A helical minibinder against a hydrogenase maturation protease

The starting design is a 71-residue minibinder that lays two helices against a hydrogenase maturation protease from candidate phyla bacteria. Every structure and binding effect described here is computed, not measured.

Target sequence: MNKILVLGLGNELLSDDAVGIIALKEIKKKYEHAIDFIESSESGLSLLDYIVGYKKVLILDSILRENESPGTIEEIDILTMEEQHYSPHSPHYIGLPYTLKLAQYLQLDIPSVIKVIALNVEDPYTLREHTLTPKVAESLPFYIAIASAVLDGWLCPTDPPSSNDMLS

Starting design: SEEIEEEVREDLREALKPYKPKMRKRIEEEGELSPEEIEERVDEFEEEFVEKLFPYYLPKKERERAAKELQ

The two are predicted to dock like this:
Amino acid sequence: MNKILVLGLGNELLSDDAVGIIALKEIKKKYEHAIDFIESSESGLSLLDYIVGYKKVLILDSILRENESPGTIEEIDILTMEEQHYSPHSPHYIGLPYTLKLAQYLQLDIPSVIKVIALNVEDPYTLREHTLTPKVAESLPFYIAIASAVLDGWLCPTDPPSSNDMLS
Amino acid sequence: SEEIEEEVREDLREALKPYKPKMRKRIEEEGELSPEEIEERVDEFEEEFVEKLFPYYLPKKERERAAKELQ
């Protein structure tokens, strides 16, 4: 078991709702020997068993926001966020902030960092297996690049210098 | 429907079941509670969690059932 997990969330039957899983599959090709990868269509509480025991977790998911352009990326620190209203479609990480408060109370071995990189999409609900809408498909390479940059930073942390780095 | 709503609640209770012994232990460690008060607090904790998560899980369950029926 590696120290880092990438968790791709979505439903591959539902058009843009598959984007987190599709991105995970591409990222896995480069990192699979250093990072663990899990795909899931579950939400919040059901995700806890996947993430306990890892040091850092990167979550890839879609998000639908009426006032955002498809392809816009949101970066979220799950451990510090408040639960949000999502309408008409909720991301798969919904309920996770509250779930992690339970996990902290129970003193479970939760990661020190849980980061979501969510891609704004336009159609996460039409039954259209393995088919992203054109704008979302066009955004996928950039989405993968952003996610890969986070993983590169986690695998090879060079900054910031600590007091140890200055004198030791 | 009411059938799907109950299914969601049961799914959440089942998902919480492995964590109930730890809930009880943490509540016991706070001290000053009778065995009956501890169990009442565990039940309250479970129900609070179920009800907080229910609104987020119901639409997801409905979409999953609809997608499965179209396959």

The binder's first helix runs from target Leu45 to a largely nonpolar patch around target Tyr105, Leu106 and Leu108. Its second helix crosses target Leu102 and Tyr98, then continues over the loops carrying target Ile94, His92 and Leu127. Each step makes its swaps in the parent, meaning the best design so far.

Step 1 builds a variant of the starting design with Leu16 to Ile and Glu48 to Ile. It is predicted to be the weaker binder and is dropped. In the parent, binder Leu16 rests on target Leu45, and binder Glu48 only grazes target Tyr98. The variant cannot be placed reliably on the target, so its contacts offer no explanation.

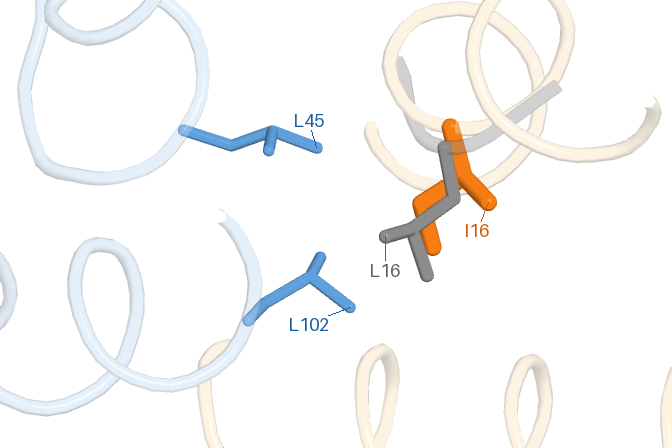
Binder Leu16 to Ile, with the old side chain in gray, the new one in orange, and target Leu45 and Leu102 in blue. Here and below, any dashes link polar atoms that lie close in one sampled model; a bond that most other predictions lack is treated as absent in the text.

Step 2 swaps Lys22 to Tyr, Arg26 to Leu and Gln71 to Arg. Once these are introduced, the predicted interaction weakens, and the parent stays. Binder Lys22 originally lies against target Leu106 and Leu108, while binder Arg26 hydrogen-bonds to the backbone of target Tyr105. Binder Gln71 hardly reaches the target. A leucine side chain cannot make the arginine's bond, but with no dependable model of this complex, that cause is conjecture.

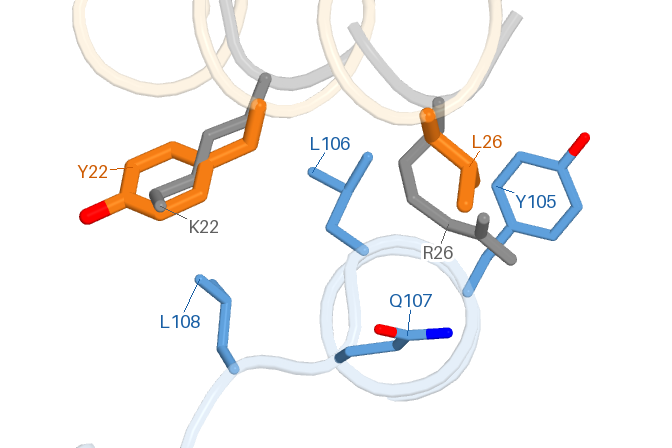
Binder Arg26 to Leu and Lys22 to Tyr, beside target Tyr105, Leu106, Gln107 and Leu108.

In step 3, assuming the binder acquires Lys60 to Arg and Leu70 to Ile, the complex is expected to be about as stable as before. The arginine keeps a hydrogen bond to target His92 and trades the backbone of target Ser41 for that of Ser90, adding a salt bridge to target Asp17. The isoleucine loosens the contact with target Leu127. Gains and losses may cancel, and neither swap is kept.

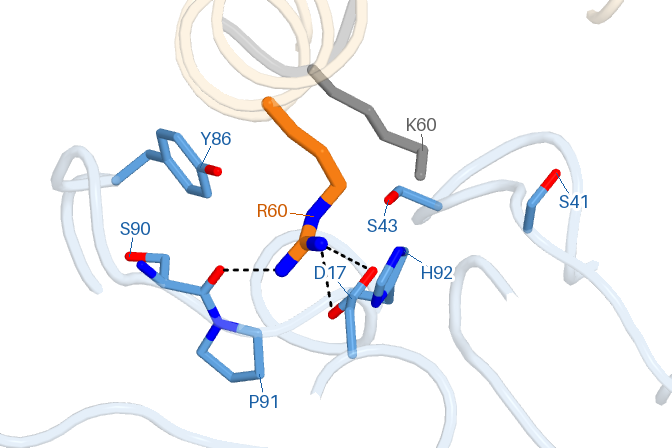
Binder Lys60 to Arg, among target Asp17, Ser41, Ser90 and His92.

Step 4 makes Lys22 to Leu and Tyr56 to Phe. The bottom line is improved predicted binding, and this design becomes the parent. Binder Leu22 keeps the contact with target Leu106, now without a charge beside that nonpolar patch. Binder Phe56 still meets target Ile94 and adds target Glu83 and Gly95. Both swaps remove a polar group, which may suit these surfaces, though neither can be credited alone.

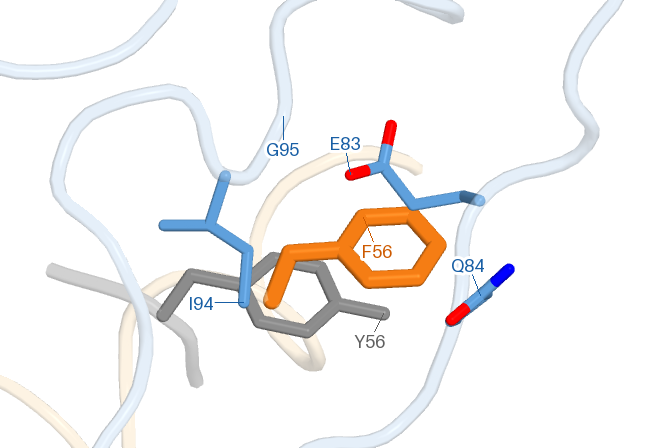
Binder Tyr56 to Phe, near target Glu83, Ile94 and Gly95.

In step 5, predicted affinity after Met23 to Tyr and Arg26 to Trp is greatly reduced, and both are discarded. In the parent, binder Met23 and Arg26 both lean on target Leu106, and the arginine also bonds to its backbone. Two bulky rings may crowd this spot, but the variant has no trustworthy placement to confirm it.

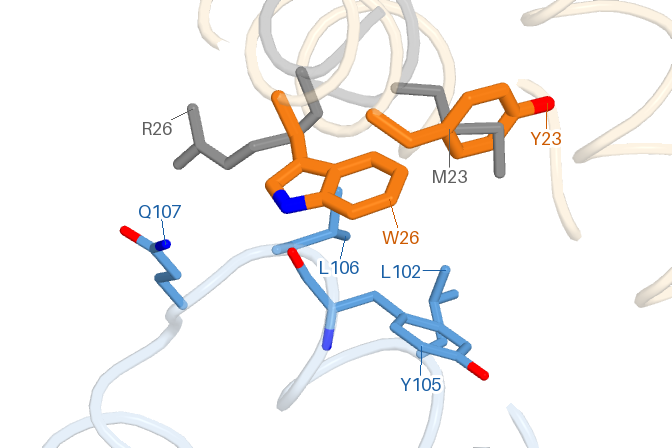
Binder Arg26 to Trp and Met23 to Tyr, with target Leu102, Tyr105, Leu106 and Gln107.

In step 6, the predicted consequence of Ala15 to Met and Phe45 to Tyr is weakened binding, so the parent stands. The methionine touches target Leu45, as the alanine does. Binder Phe45 spans target Leu102 and Tyr105, whereas the tyrosine holds only Tyr105. The added hydroxyl may shift the ring, but contacts also move further along the second helix, leaving the cause open.

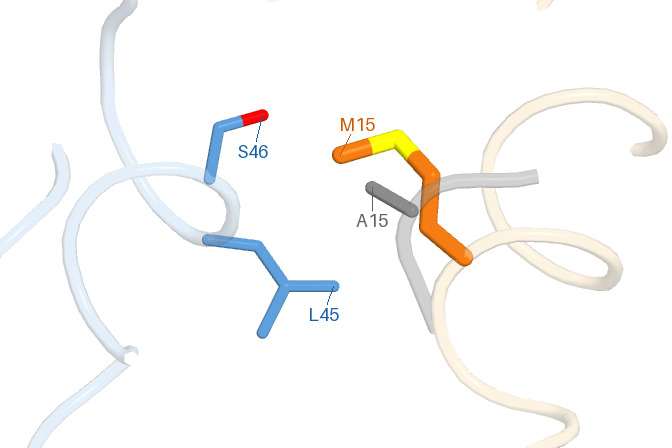
Binder Ala15 to Met, next to target Leu45 and Ser46.

The step 7 variant is built with Leu16 to Met, Arg26 to Ile and Lys60 to Gly. It is modelled as a weaker binder than the parent and is set aside. The methionine extends from target Leu45 to Leu102, but the isoleucine loses target Gln107 and the bond to the backbone of target Leu106. The glycine gives up target Ser43 and the bond to target His92. These polar losses plausibly outweigh the extra packing and a new salt bridge from binder Arg63 to target Asp17.

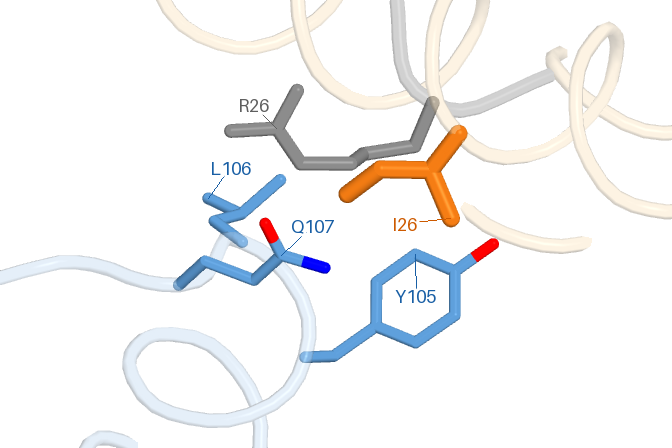
Binder Arg26 to Ile, against target Tyr105, Leu106 and Gln107.

Once step 8 introduces Arg26 to Asp and Lys52 to Arg, the computed interaction weakens, and the pair is rejected. The binder sits differently on the target. Binder Asp26 bonds to target Tyr98, leaving the patch around target Leu106, while binder Arg52 moves from target Tyr98 to target Leu45 and Ser46 and forms a salt bridge with target Asp49. The new bonds apparently do not make up for the lost arrangement.

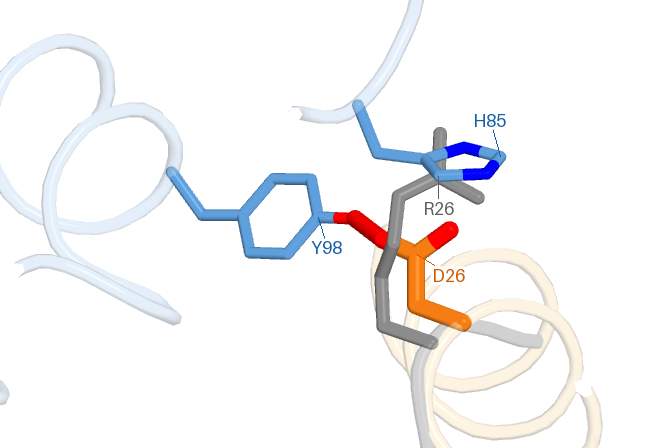
Binder Arg26 to Asp near target His85 and Tyr98, with the old binder laid onto the new pose.

If the binder takes on Phe45 to Leu and Arg63 to Val in step 9, the modelled complex is roughly as stable as before, and the parent is retained. The leucine keeps target Tyr105 but misses target Leu102. The valine loses the arginine's contacts with target His89 and Tyr125. Those contacts may be dispensable, or offset by new packing of binder Pro55 and Phe56 on target Tyr86.

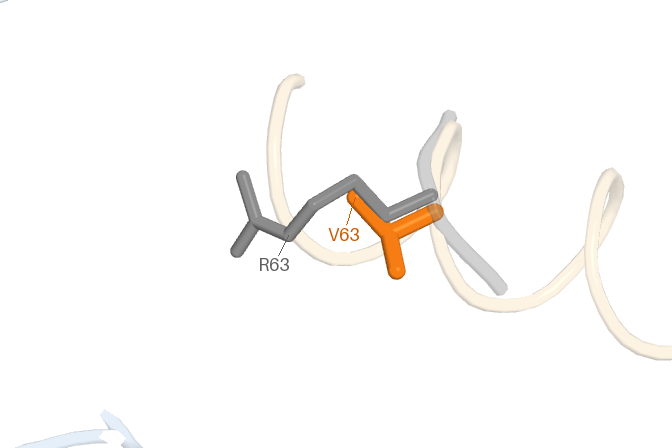
Binder Arg63 to Val, with the old binder laid onto the new pose and no target residue close enough to draw.

Step 10 pairs Tyr19 to Ala with Phe49 to Trp. The upshot is poorer predicted binding, and neither carries forward. Binder Tyr19 covers target Leu48, Leu106 and Leu108 and hydrogen-bonds to target Asp49, whereas alanine merely brushes Leu106. The tryptophan keeps target Tyr98 and Leu102 and adds target Lys101. Uncovering the leucine cluster seems the likelier cost.

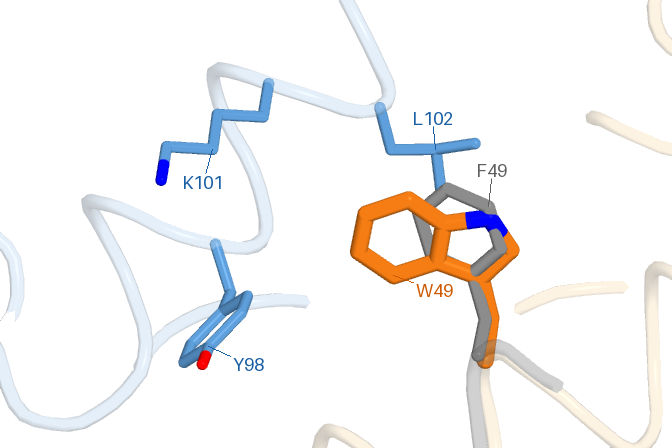
Binder Phe49 to Trp, beside target Tyr98, Lys101 and Leu102.

After step 11 makes Ala15 to Gly, Arg26 to Tyr and Lys52 to Arg, computed affinity falls sharply, and the parent remains. The original residues touch target Leu45, the patch around target Leu106, and target Tyr98, respectively. Glycine also tends to destabilize a helix. No reliable bound arrangement emerges, so the damage cannot be traced to particular contacts.

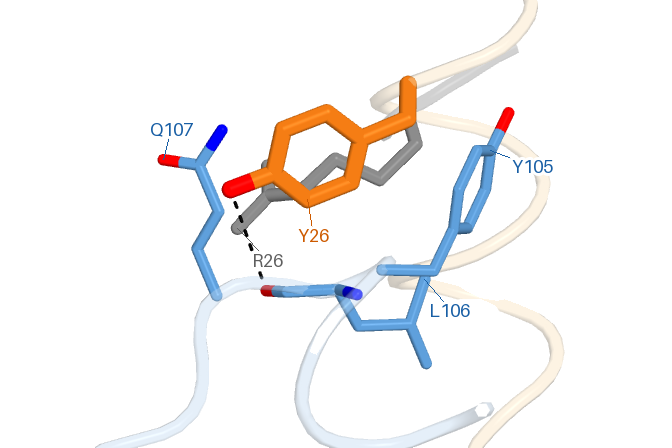
Binder Arg26 to Tyr, with target Tyr105, Leu106 and Gln107.

Step 12 swaps Leu16 to Met and Arg26 to Gln, with weakened binding as the predicted consequence. The methionine again adds target Leu102. The glutamine reaches only target Tyr105, losing target Leu106, Gln107 and the backbone bond. This suggests that polarity alone cannot replace arginine's reach, although the methionine may share the blame. Both are dropped.

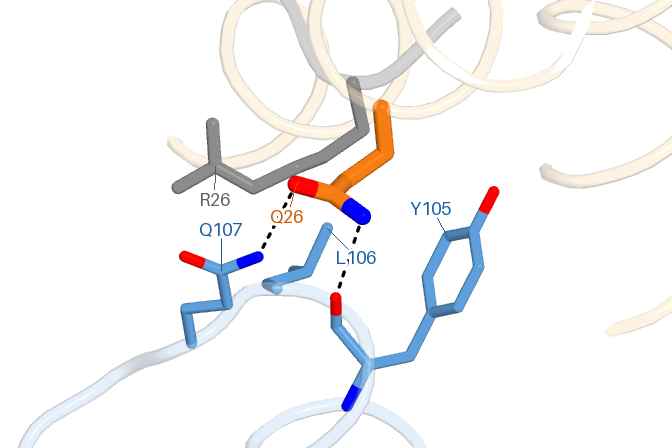
Binder Arg26 to Gln, near target Tyr105, Leu106 and Gln107.

Step 13 builds Tyr19 to Val and Lys60 to Asp into the parent. The result is predicted to be a far weaker binder and is discarded. The short valine scarcely reaches the target leucines that tyrosine covers and cannot bond to target Asp49. The aspartate reverses the charge at binder position 60 and exchanges target Ser43 and His92 for a bond to target Ser90. Either change could be costly.

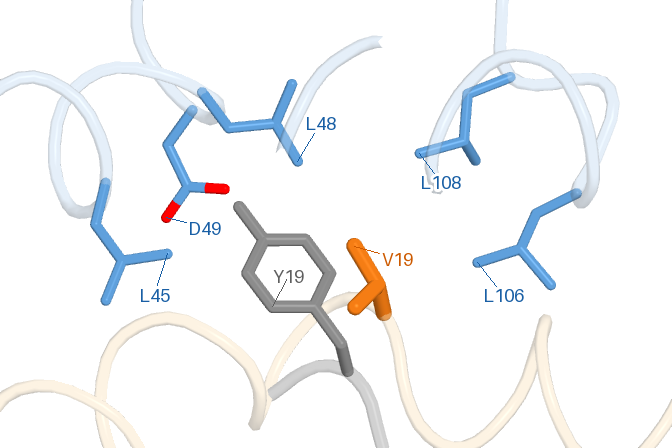
Binder Tyr19 to Val, among target Leu48, Asp49, Leu106 and Leu108.

Given Ala15 to Leu and Phe45 to Ile in step 14, the complex is expected to stay about as stable, and the parent is unchanged. The leucine keeps target Leu45 and adds target Ser46, while the isoleucine keeps target Tyr105 and loses target Leu102. As in step 9, a smaller nonpolar residue appears tolerable at binder position 45.

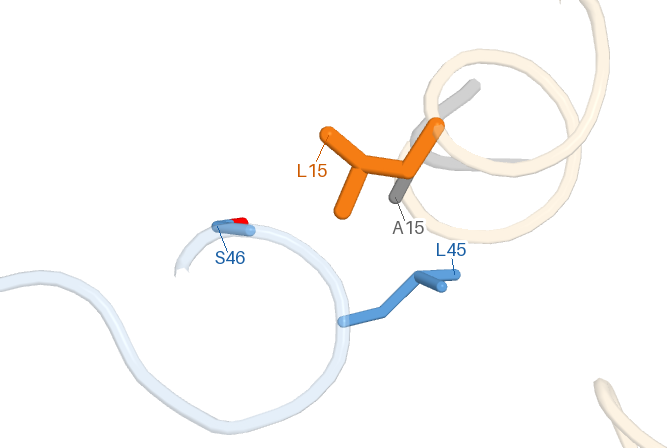
Binder Ala15 to Leu, beside target Leu45 and Ser46.

Step 15 combines Phe49 to Gln, Arg63 to Phe and Leu70 to Arg. The net prediction is improved binding, and all three enter the parent. The glutamine stays on target Leu102 and replaces ring packing on target Tyr98 with a hydrogen bond. Binder Phe63 gives up target His89 but lies against target Tyr125, a reasonable partner for an aromatic ring. Binder Arg70 has no steady contact, where leucine just grazes target Leu127. Binder Phe56 also gains target Tyr86 and Tyr98, so the benefit may be partly indirect.

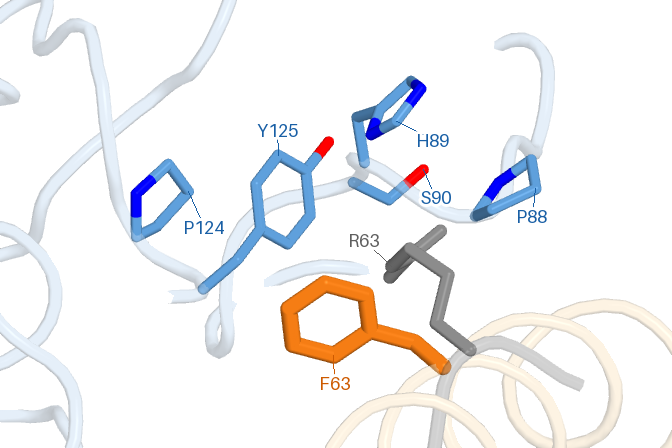
Binder Arg63 to Phe, with target His89, Pro124 and Tyr125.

In step 16, expected affinity after Phe45 to Ile and Lys52 to Leu is reduced, and neither is kept. The isoleucine again loses target Leu102, while the leucine touches target Tyr98 as lysine does. Since the same isoleucine is tolerated in step 14, suspicion falls on losing the lysine. However, the parent and the accompanying swap both differ, and the contacts do not settle it.

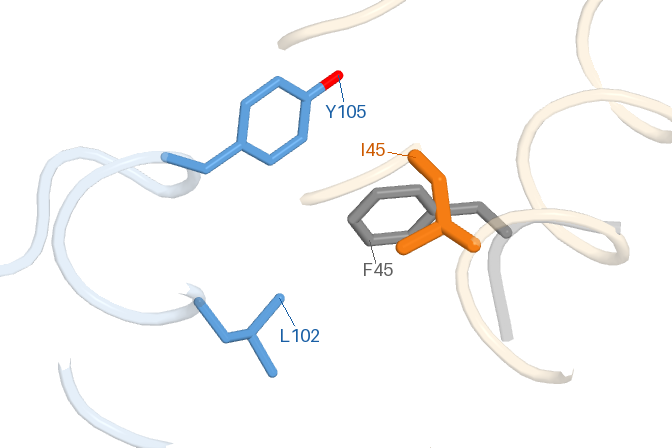
Binder Phe45 to Ile, next to target Leu102 and Tyr105.

In step 17, the modelled consequence of Ala15 to Gln and Pro59 to Ala is strengthened binding, and both carry forward. The glutamine retains the contact with target Leu45. Binder Pro59 rests on target Tyr86 and Ser87, whereas alanine only skims target Pro88. Further along, binder Phe63 gains target Pro124 and binder Ala67 gains target Tyr125. Proline interrupts a helix's hydrogen bonding, so removing it may let this end settle onto the target loop, though that swap is not tested alone.

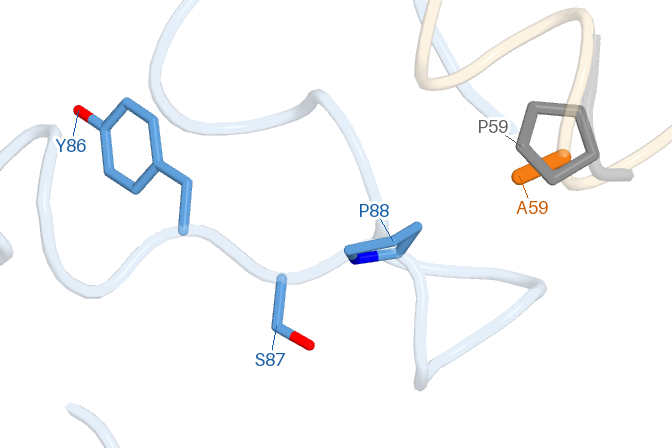
Binder Pro59 to Ala, near target Tyr86, Ser87 and Pro88.

The step 18 variant carries Ile27 to Val and Ala67 to Val. It is predicted to be neither clearly stronger nor weaker, so the parent stays. Either residue at binder position 27 hardly meets target Tyr105. Binder Val67 keeps target Tyr125 and adds target Leu14, with no evident benefit.

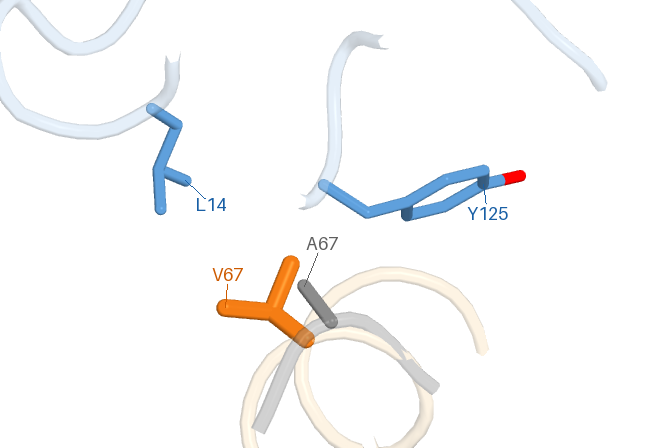
Binder Ala67 to Val, with target Leu14 and Tyr125.

The best design overall comes from step 17 and is predicted to bind far better than the start, with a confidently modelled interface. It carries Ala15 to Gln, Lys22 to Leu, Phe49 to Gln, Tyr56 to Phe, Pro59 to Ala, Arg63 to Phe and Leu70 to Arg.

Final design: SEEIEEEVREDLREQLKPYKPLMRKRIEEEGELSPEEIEERVDEFEEEQVEKLFPFYLAKKEFERAAKERQ

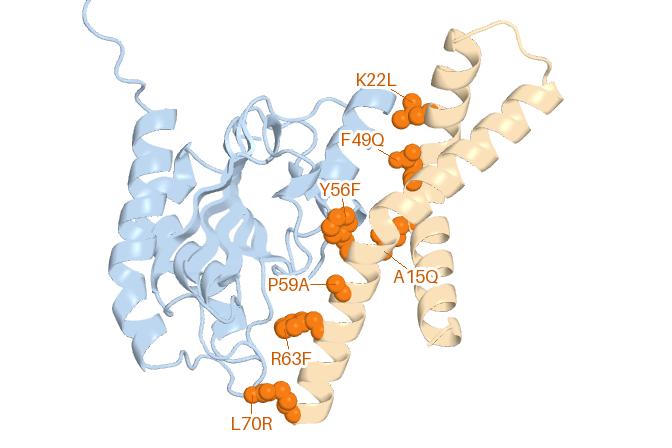
The whole final complex, with the target in pale blue, the binder in pale orange and side chains that differ from the start as orange spheres.

On the first helix, the predictions favor covering the target's leucines, with binder Leu16 on target Leu45 and binder Tyr19, Leu22 and Met23 around target Leu106. They also favor binder Arg26, whose long side chain both packs and hydrogen-bonds along target Tyr105 to Gln107. On the second helix, they favor a nonpolar residue at binder position 45 against target Tyr105, and binder Lys52 and Leu53 on target Tyr98. Phenylalanine suits binder positions 56 and 63, facing target Ile94 and Tyr125, while binder Tyr57 and Lys60 supply hydrogen bonds to the target backbone. Glutamine fits at binder positions 15 and 49, and alanine at 59.

The predictions argue against shrinking binder Tyr19, replacing binder Leu16, Arg26 or Lys52, or removing the positive charge at binder position 60. Every variant with such a change fares worse, although each also carries other swaps, so these preferences remain inferences.